# Designing a nanobody against a histidine-containing phosphotransfer protein

The target is a histidine-containing phosphotransfer protein from the flowering-plant group Pentapetalae.

Target sequence: MNSNQLQHQVLYMRRSLFDQGYLDSEQLIQLEDLQDDANPNFVEEVVSLFYSDSARLIQNIEQTLSNRPVDFSRLDDILHQFKGSCSSIGAKKVKDACSQFREYCNAGNAEGCSRSFQLIKQEYETLRRRLESYFQMVKQAKAA

The binding site is mostly helical, with hydrophobic side chains alongside polar and acidic ones. The binder is a 112-residue nanobody.

Starting sequence: EVQLVESGGGLVQAGGSLRLSCVASGIDIGDSNFAWYRQPPGNERDWVATILFLLTFDADSVKGRFTVSRDNAKNTLYLQMNSLEPEDTATYYCWDPKRKIWGQGTLVTVSS

Folding the sequences together gives this model.
């Protein structure tokens, strides 16, 4: 695939991420605007931190939900952090799922928390795969 | 009208500390991204630190010495600068990347 074809695919994937609600375009554009010669790897740093934070936070949610009684205050703290991490890259769908999960935590609804956790894991994994594919395409387009 | 106003600059001895403030008006600082930049005399503007919601990022040149934070109740962004060196002498600016707005700057001079 030549450079023009790769750039076209990058634009398609980017548009799809916005239209399907996976990324907030305003946030991604701001990250790109913060990347310059003085800070040439900023977007990569934010995305890398998002992946590592998300993995850790998901593991912590799972551990907390497996304990009895469920520590809803700890769940809320973890979800606050996860929502902040999602906001940093504009992970709109996962961020919205975090907000709904927090409502169940505030209500002390353990069953609702467990359902919300399954949703978050699914939405995060879908987002992670799409983002990895997108940024790999961006790198290939720059190299071609 | 959206405005960013920096303050807290001044003359400080090497090894000293300063805290810069950036007071926002016309926007809610808690829901936005912000960055600190600095411009040394006769040089280009350099990135110092960024805050994205709950996350912060620092340039290698200031890592471990400078800390960016925000106080949503005061609608104020802070830059805590410790262990200052003469190379930190610059005009410091806060930046709103969404609205493309710079503050007026505050001068920090670090003497040996």

Numbering runs sequentially along each chain and follows no antibody scheme. Every structure here is model-generated, and every binding outcome is predicted rather than measured.

Initially, the binder's CDR2 loop lies against target L31, F42, V46, L49 and the helix carrying S88. CDR1 hydrogen-bonds to target Q27 and Q30, while CDR3 reaches target L34 and the acids E26 and D33. Each design modifies the baseline, the best sequence so far, and replacements are carried forward only where stated.

## Design 1: N33→T + F53→T + P97→Y

Problem: What is the expected binding outcome of N33→T + F53→T + P97→Y?

Solution: Probably greatly diminished binding. In the baseline, binder N33 hydrogen-bonds to target Q27 and Q30, binder F53 rests on target S87 and S88, and binder P97 meets target Q30 and L34. The variant cannot be placed reliably, so the cause is unresolved.

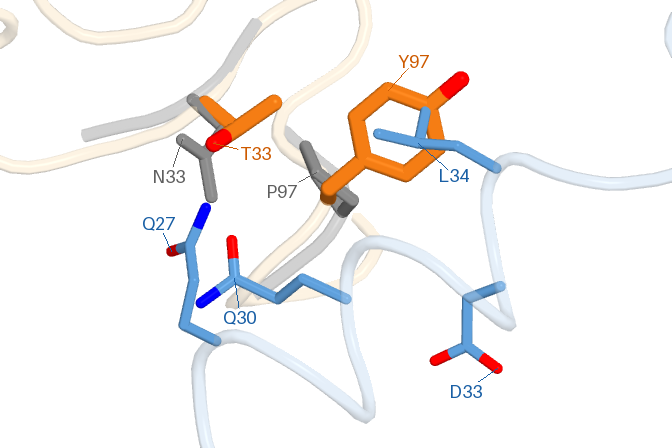
P97→Y and N33→T on the baseline pose, with old side chains gray, new ones orange, and target Q27, Q30, D33 and L34 blue. Each close-up shows one of several predicted models, with close polar atoms joined by dashes; the description keeps to bonds found in a majority of the models.

## Design 2: L52→W

Problem: Could L52→W boost affinity for the target?

Solution: No, predicted binding falls sharply. This CDR2 leucine nestles among target L31, F42, V46 and S88. Tryptophan reaches more residues and hydrogen-bonds to the target S88 backbone, but loses target V46, and binder N33 loses both hydrogen bonds. The large ring may crowd its neighbours out of position.

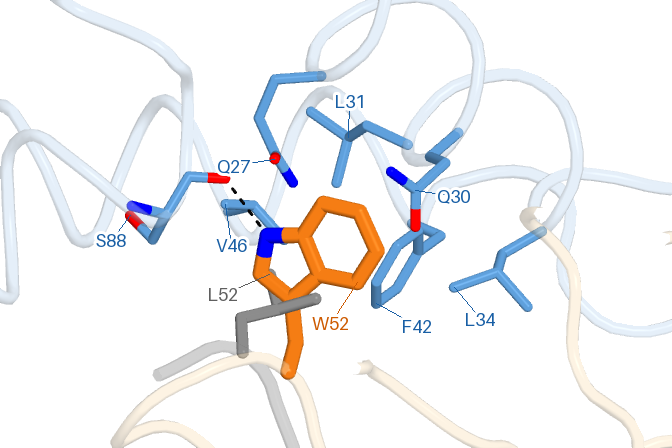
L52→W among target Q27, Q30, L31, F42, V46 and S88.

## Design 3: N33→T + F53→N + K100→R

Problem: The N33→T + F53→N + K100→R variant and the baseline bind about equally. True or false?

Solution: False; predicted binding is far worse. Arginine could in principle preserve binder K100's salt bridge to target D33, whereas threonine may be too short for binder N33's hydrogen bonds. No dependable structure emerges to test either idea.

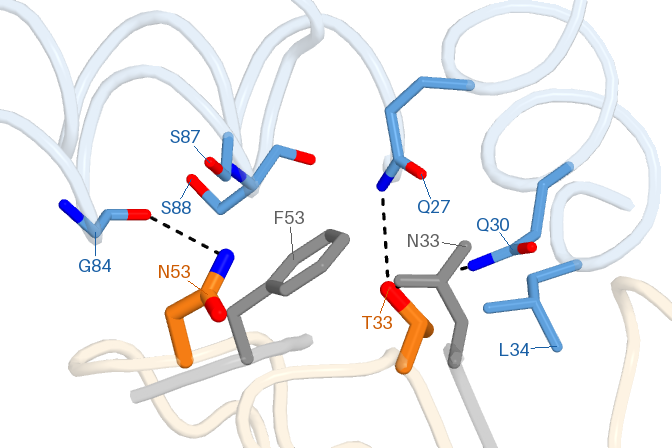
F53→N and N33→T near target Q27, Q30, S87 and S88.

## Design 4: L54→G + T56→S + F57→L

Problem: With L54→G + T56→S + F57→L, would the binder hold the target more firmly?

Solution: Yes, the modelled hold is firmer, and this becomes the baseline. Where binder L54 leaned on target H80 and G84, glycine's backbone hydrogen-bonds to the target G84 backbone and to S88. Removing the side chain plausibly lets CDR2 settle closer.

Binder L57 keeps phenylalanine's contacts with target F42, V46 and L49 and adds E45, while binder S56 grazes target L49. Binder L55 also gains target F50. The credit cannot be divided among the replacements.

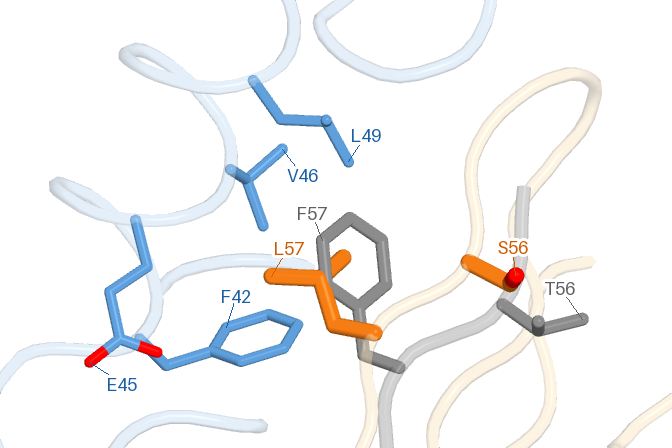
F57→L and T56→S beside target F42, E45, V46 and L49.

## Design 5: N33→F + S56→N + L57→W

Problem: How should N33→F + S56→N + L57→W compare with the baseline?

Solution: Binding is expected to be severely impaired. Binder F33 contacts target Q30, L31 and S88, but its ring cannot make asparagine's hydrogen bonds. Binder positions 56 and 57 keep their partners. The lost bonds are a plausible cause, though tryptophan's bulk may contribute.

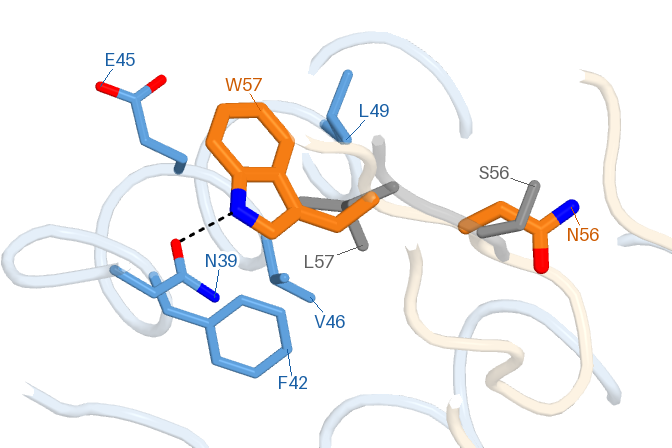
L57→W and S56→N beside target F42, E45, V46 and L49.

## Design 6: L55→E

Problem: Is binding lower or higher after L55→E?

Solution: Predicted binding is much lower. Binder L55 sits among target L49, F50, D53, S85 and S88. The variant has no reliable placement, but glutamate would put a negative charge against hydrophobic side chains and near acidic target D53, which probably explains the loss.

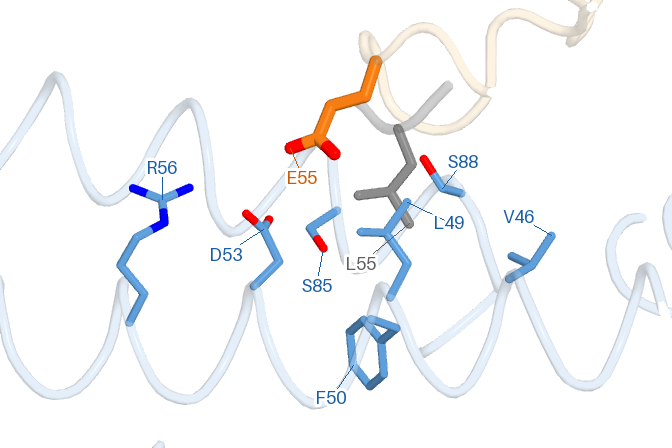
L55→E on the baseline pose, near target L49, F50, D53 and S88.

## Design 7: F53→S + L55→S + K98→T

Problem: What is the expected binding outcome of F53→S + L55→S + K98→T?

Solution: Probably far weaker binding. All three side chains shrink, putting at risk binder F53's contacts with target Q27 and S87, binder L55's hydrophobic packing, and binder K98's contact with target Q30. How the variant would sit remains uncertain.

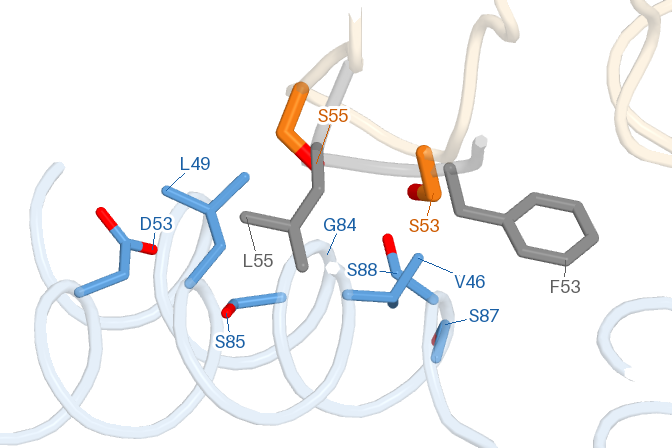
L55→S and F53→S on the baseline pose, near target L49, D53, S87 and S88.

## Design 8: F53→P

Problem: Could F53→P strengthen binding?

Solution: Yes, predicted binding improves, and proline joins the baseline. Phenylalanine touched target Q27 and S87, with a backbone hydrogen bond to S88. Proline simply rests against target S87 and S88. These contacts do not explain the gain; proline's constrained backbone may hold CDR2 in a favorable shape.

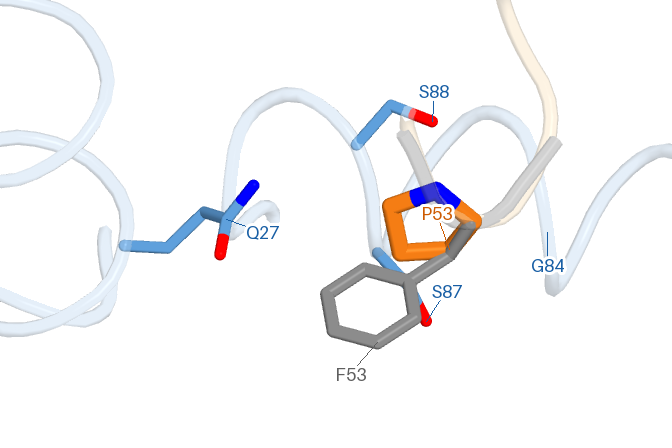
F53→P near target Q27, G84, S87 and S88.

## Design 9: D28→T + D31→N + P97→V

Problem: The D28→T + D31→N + P97→V variant and the baseline bind about equally. True or false?

Solution: False; it is predicted to bind better, and all three replacements are kept. Binder P97 touched only target L34 in the baseline. Valine adds target Q30, and binder W95 now meets target L34 too, suggesting a snugger CDR3. Binder positions 28 and 31 make no lasting contact, although removing two negative charges might help near an acidic site.

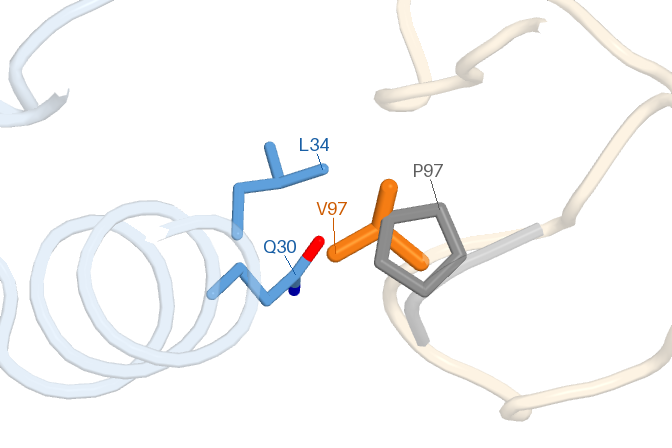
P97→V beside target Q30 and L34.

## Design 10: L52→N + S56→T + W95→F

Problem: With L52→N + S56→T + W95→F, would the binder hold on more firmly?

Solution: No, the modelled hold is much weaker. Binder N52 keeps target S88 but loses L31 and V46, and binder F95 falls short of target L34. Binder T56 makes no stable contact, and binder L55 loses target F50 and D53. Reduced hydrophobic packing is the likely cost.

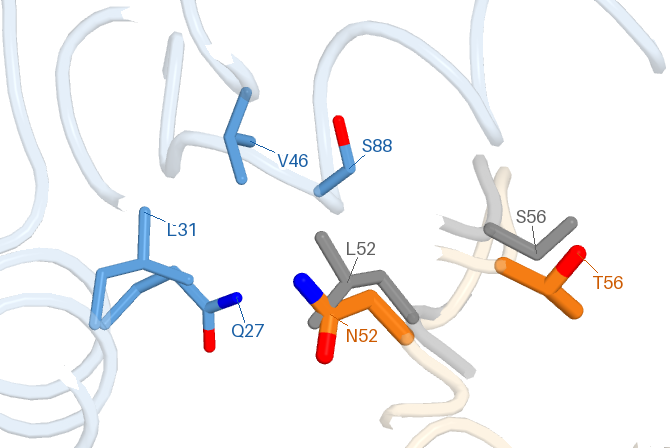
L52→N and S56→T with target Q27, L31, V46 and S88.

## Design 11: T50→F + L55→Q + W95→A

Problem: What is expected of T50→F + L55→Q + W95→A relative to the baseline?

Solution: Predicted binding is greatly impaired. With no trustworthy structure, only the old contacts offer clues. Phenylalanine may crowd target F42, glutamine brings a polar group toward target L49 and F50, and alanine removes the ring that met target L34.

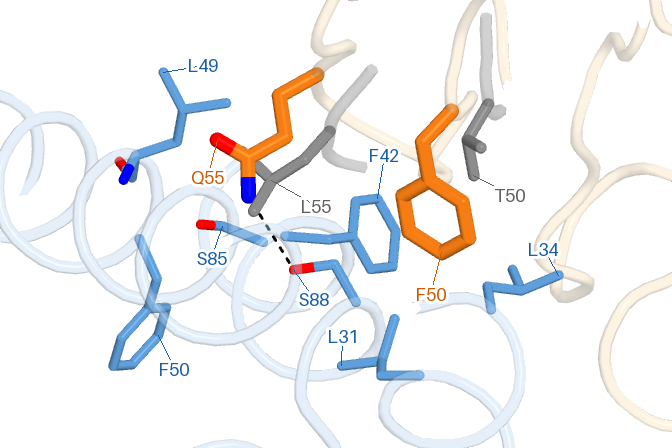
L55→Q and T50→F near target L34, F42, L49 and F50.

## Design 12: G54→Q + V97→T + K98→Y

Problem: Is binding lower or higher after G54→Q + V97→T + K98→Y?

Solution: It is computed to be lower. Binder Q54 lies against target Q81, G84 and S85 but lacks glycine's backbone bond to G84. Binder T97 hydrogen-bonds to target Q30, while binder Y98 trades the salt bridge with target E26 for a hydrogen bond and packing. Binder L57 and W95 also lose target V46 and L34, respectively. The new contacts apparently fail to repay these losses.

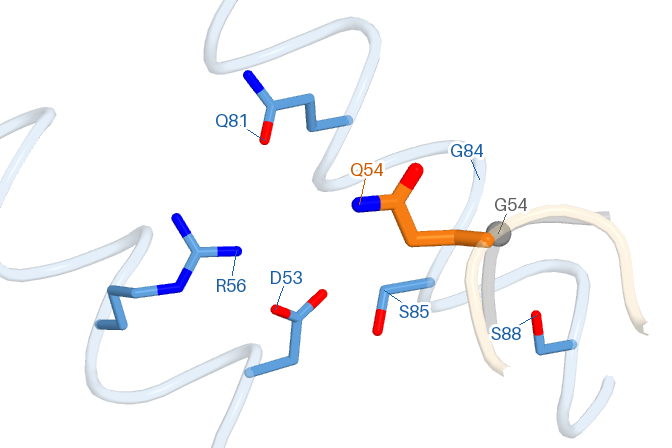
G54→Q near target Q81, G84, S85 and S88.

## Design 13: L55→F

Problem: What is the expected binding outcome of L55→F?

Solution: Probably unchanged binding, so leucine stays. Phenylalanine touches the same target residues, including L49 and F50. The backbone hydrogen bond to target S88 disappears, while binder P53 gains target G84. Either hydrophobic side chain seems to suit this spot.

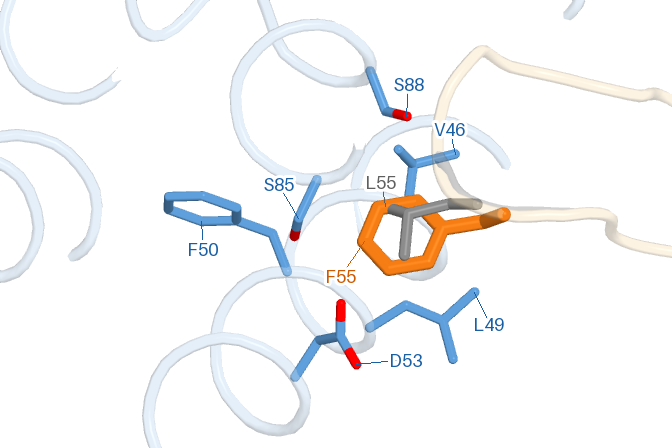
L55→F among target L49, F50, D53, S85 and S88.

## Design 14: F34→M + S56→T + L57→K

Problem: Could F34→M + S56→T + L57→K boost affinity?

Solution: No, predicted binding stays level, and the baseline stands. Binder K57 loses target V46 but still lies along F42, E45 and L49, adding a salt bridge to E45 that may compensate. Binder position 34 has no lasting contact either way, and position 56 still only brushes target L49.

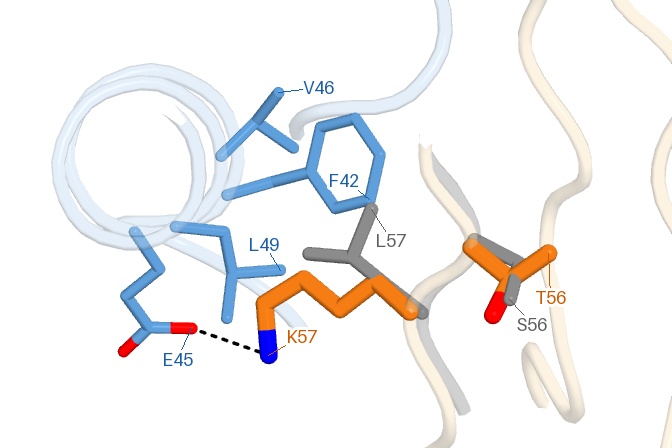
L57→K and S56→T beside target F42, E45, V46 and L49.

## Design 15: N33→D + L52→I + G54→A

Problem: The N33→D + L52→I + G54→A variant and the baseline bind about equally. True or false?

Solution: False; predicted binding is far worse. The nanobody docks differently: binder D33 forms salt bridges with target R14 and R15, binder I52 meets target R14, and binder A54 meets target E32. Though chemically modest, the replacements together appear to undo the fit around target Q27, L31 and G84.

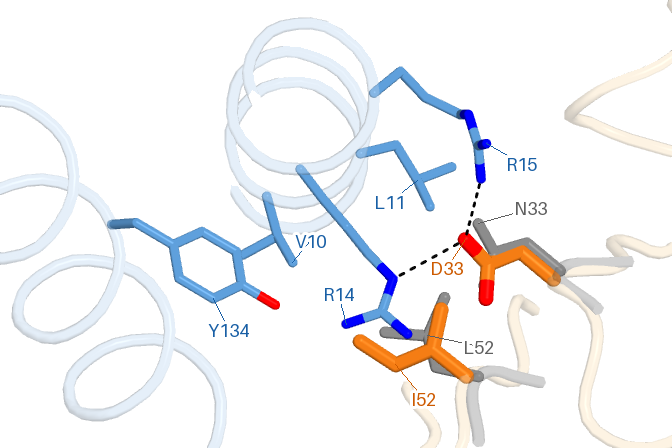
L52→I and N33→D near target R14 and R15, with the baseline overlaid on the variant's pose.

## Design 16: L52→N + P53→R + S56→D

Problem: Would L52→N + P53→R + S56→D give a firmer hold?

Solution: No, a far looser one is predicted. No convincing arrangement emerges. Asparagine probably suits target L31 and V46 poorly, and arginine removes proline's constraint beside target S87 and S88. Aspartate's effect at the interface edge is unknown.

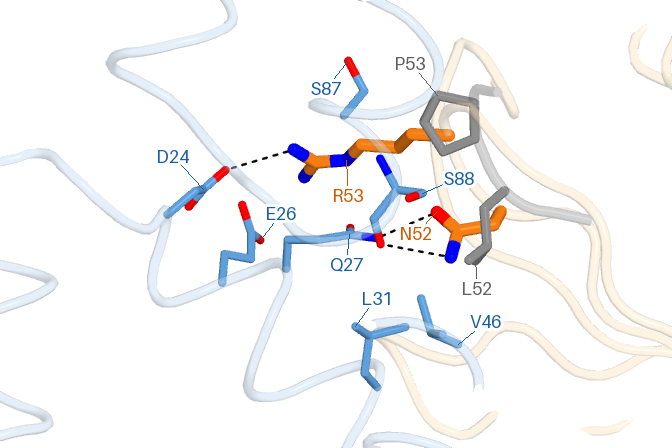
L52→N and P53→R near target L31, V46, S87 and S88.

## Design 17: S56→N

Problem: How should S56→N compare with the baseline?

Solution: Binding is expected to be comparable, so serine stays. Both side chains only skim target L49, suggesting that neither contributes much.

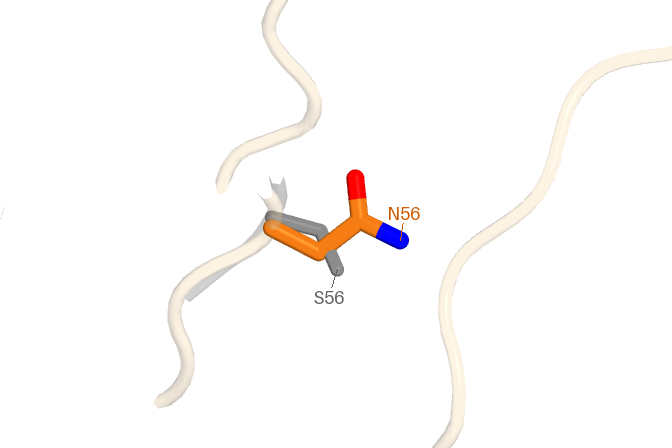
S56→N, with no target residue near enough to draw.

## Design 18: L52→Y + S56→E + L57→V

Problem: Is binding lower or higher after L52→Y + S56→E + L57→V?

Solution: It is predicted to be much lower. The variant's placement is uncertain. Tyrosine may be too bulky between target L31 and V46, valine may not span target F42 to L49 as leucine does, and glutamate adds negative charge near an acidic helix.

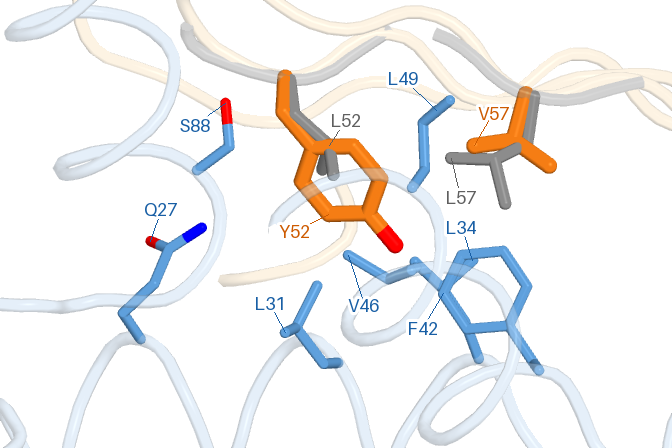
L52→Y and L57→V on the baseline pose, near target L31, F42, V46 and L49.

## The resulting nanobody

Design 9 is the best overall, with a confidently modelled interface and far better predicted binding than the start. It carries D28→T + D31→N + F53→P + L54→G + T56→S + F57→L + P97→V.

Final sequence: EVQLVESGGGLVQAGGSLRLSCVASGITIGNSNFAWYRQPPGNERDWVATILPGLSLDADSVKGRFTVSRDNAKNTLYLQMNSLEPEDTATYYCWDVKRKIWGQGTLVTVSS

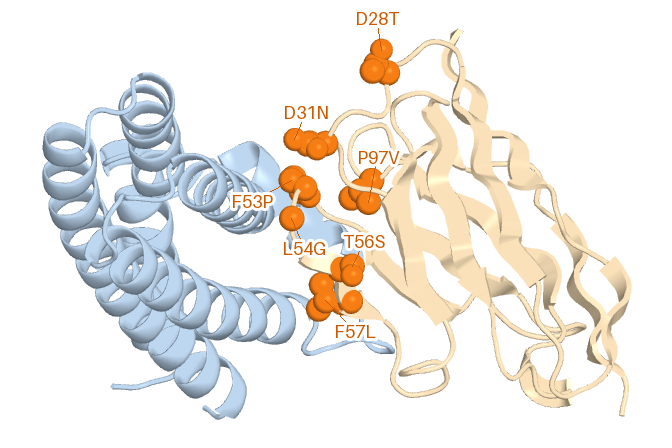
The final complex, with the target pale blue, the binder pale orange and changed side chains as orange spheres.

## What this target wants

The predictions favor an interface centred on CDR2: leucine at binder position 52 against target L31 and V46, proline at 53, and glycine at 54, whose backbone bonds to target G84 and S88. Binder position 55 favors leucine or phenylalanine against target L49 and F50. Binder position 57 accepts leucine or lysine along target F42 and E45, and binder position 56 tolerates small polar residues.

Around this core, the favored binder hydrogen-bonds N33 to target Q27 and Q30, covers target L34 with its Y37, W95 and V97, and meets target F42 with its W47 and T50. Binder K98 and K100 pair with target E26 and D33.

Single replacements argue most clearly against tryptophan at binder position 52 and glutamate at 55. Combined replacements suggest, less certainly, avoiding polar residues at either position and leaving binder N33 and G54 intact.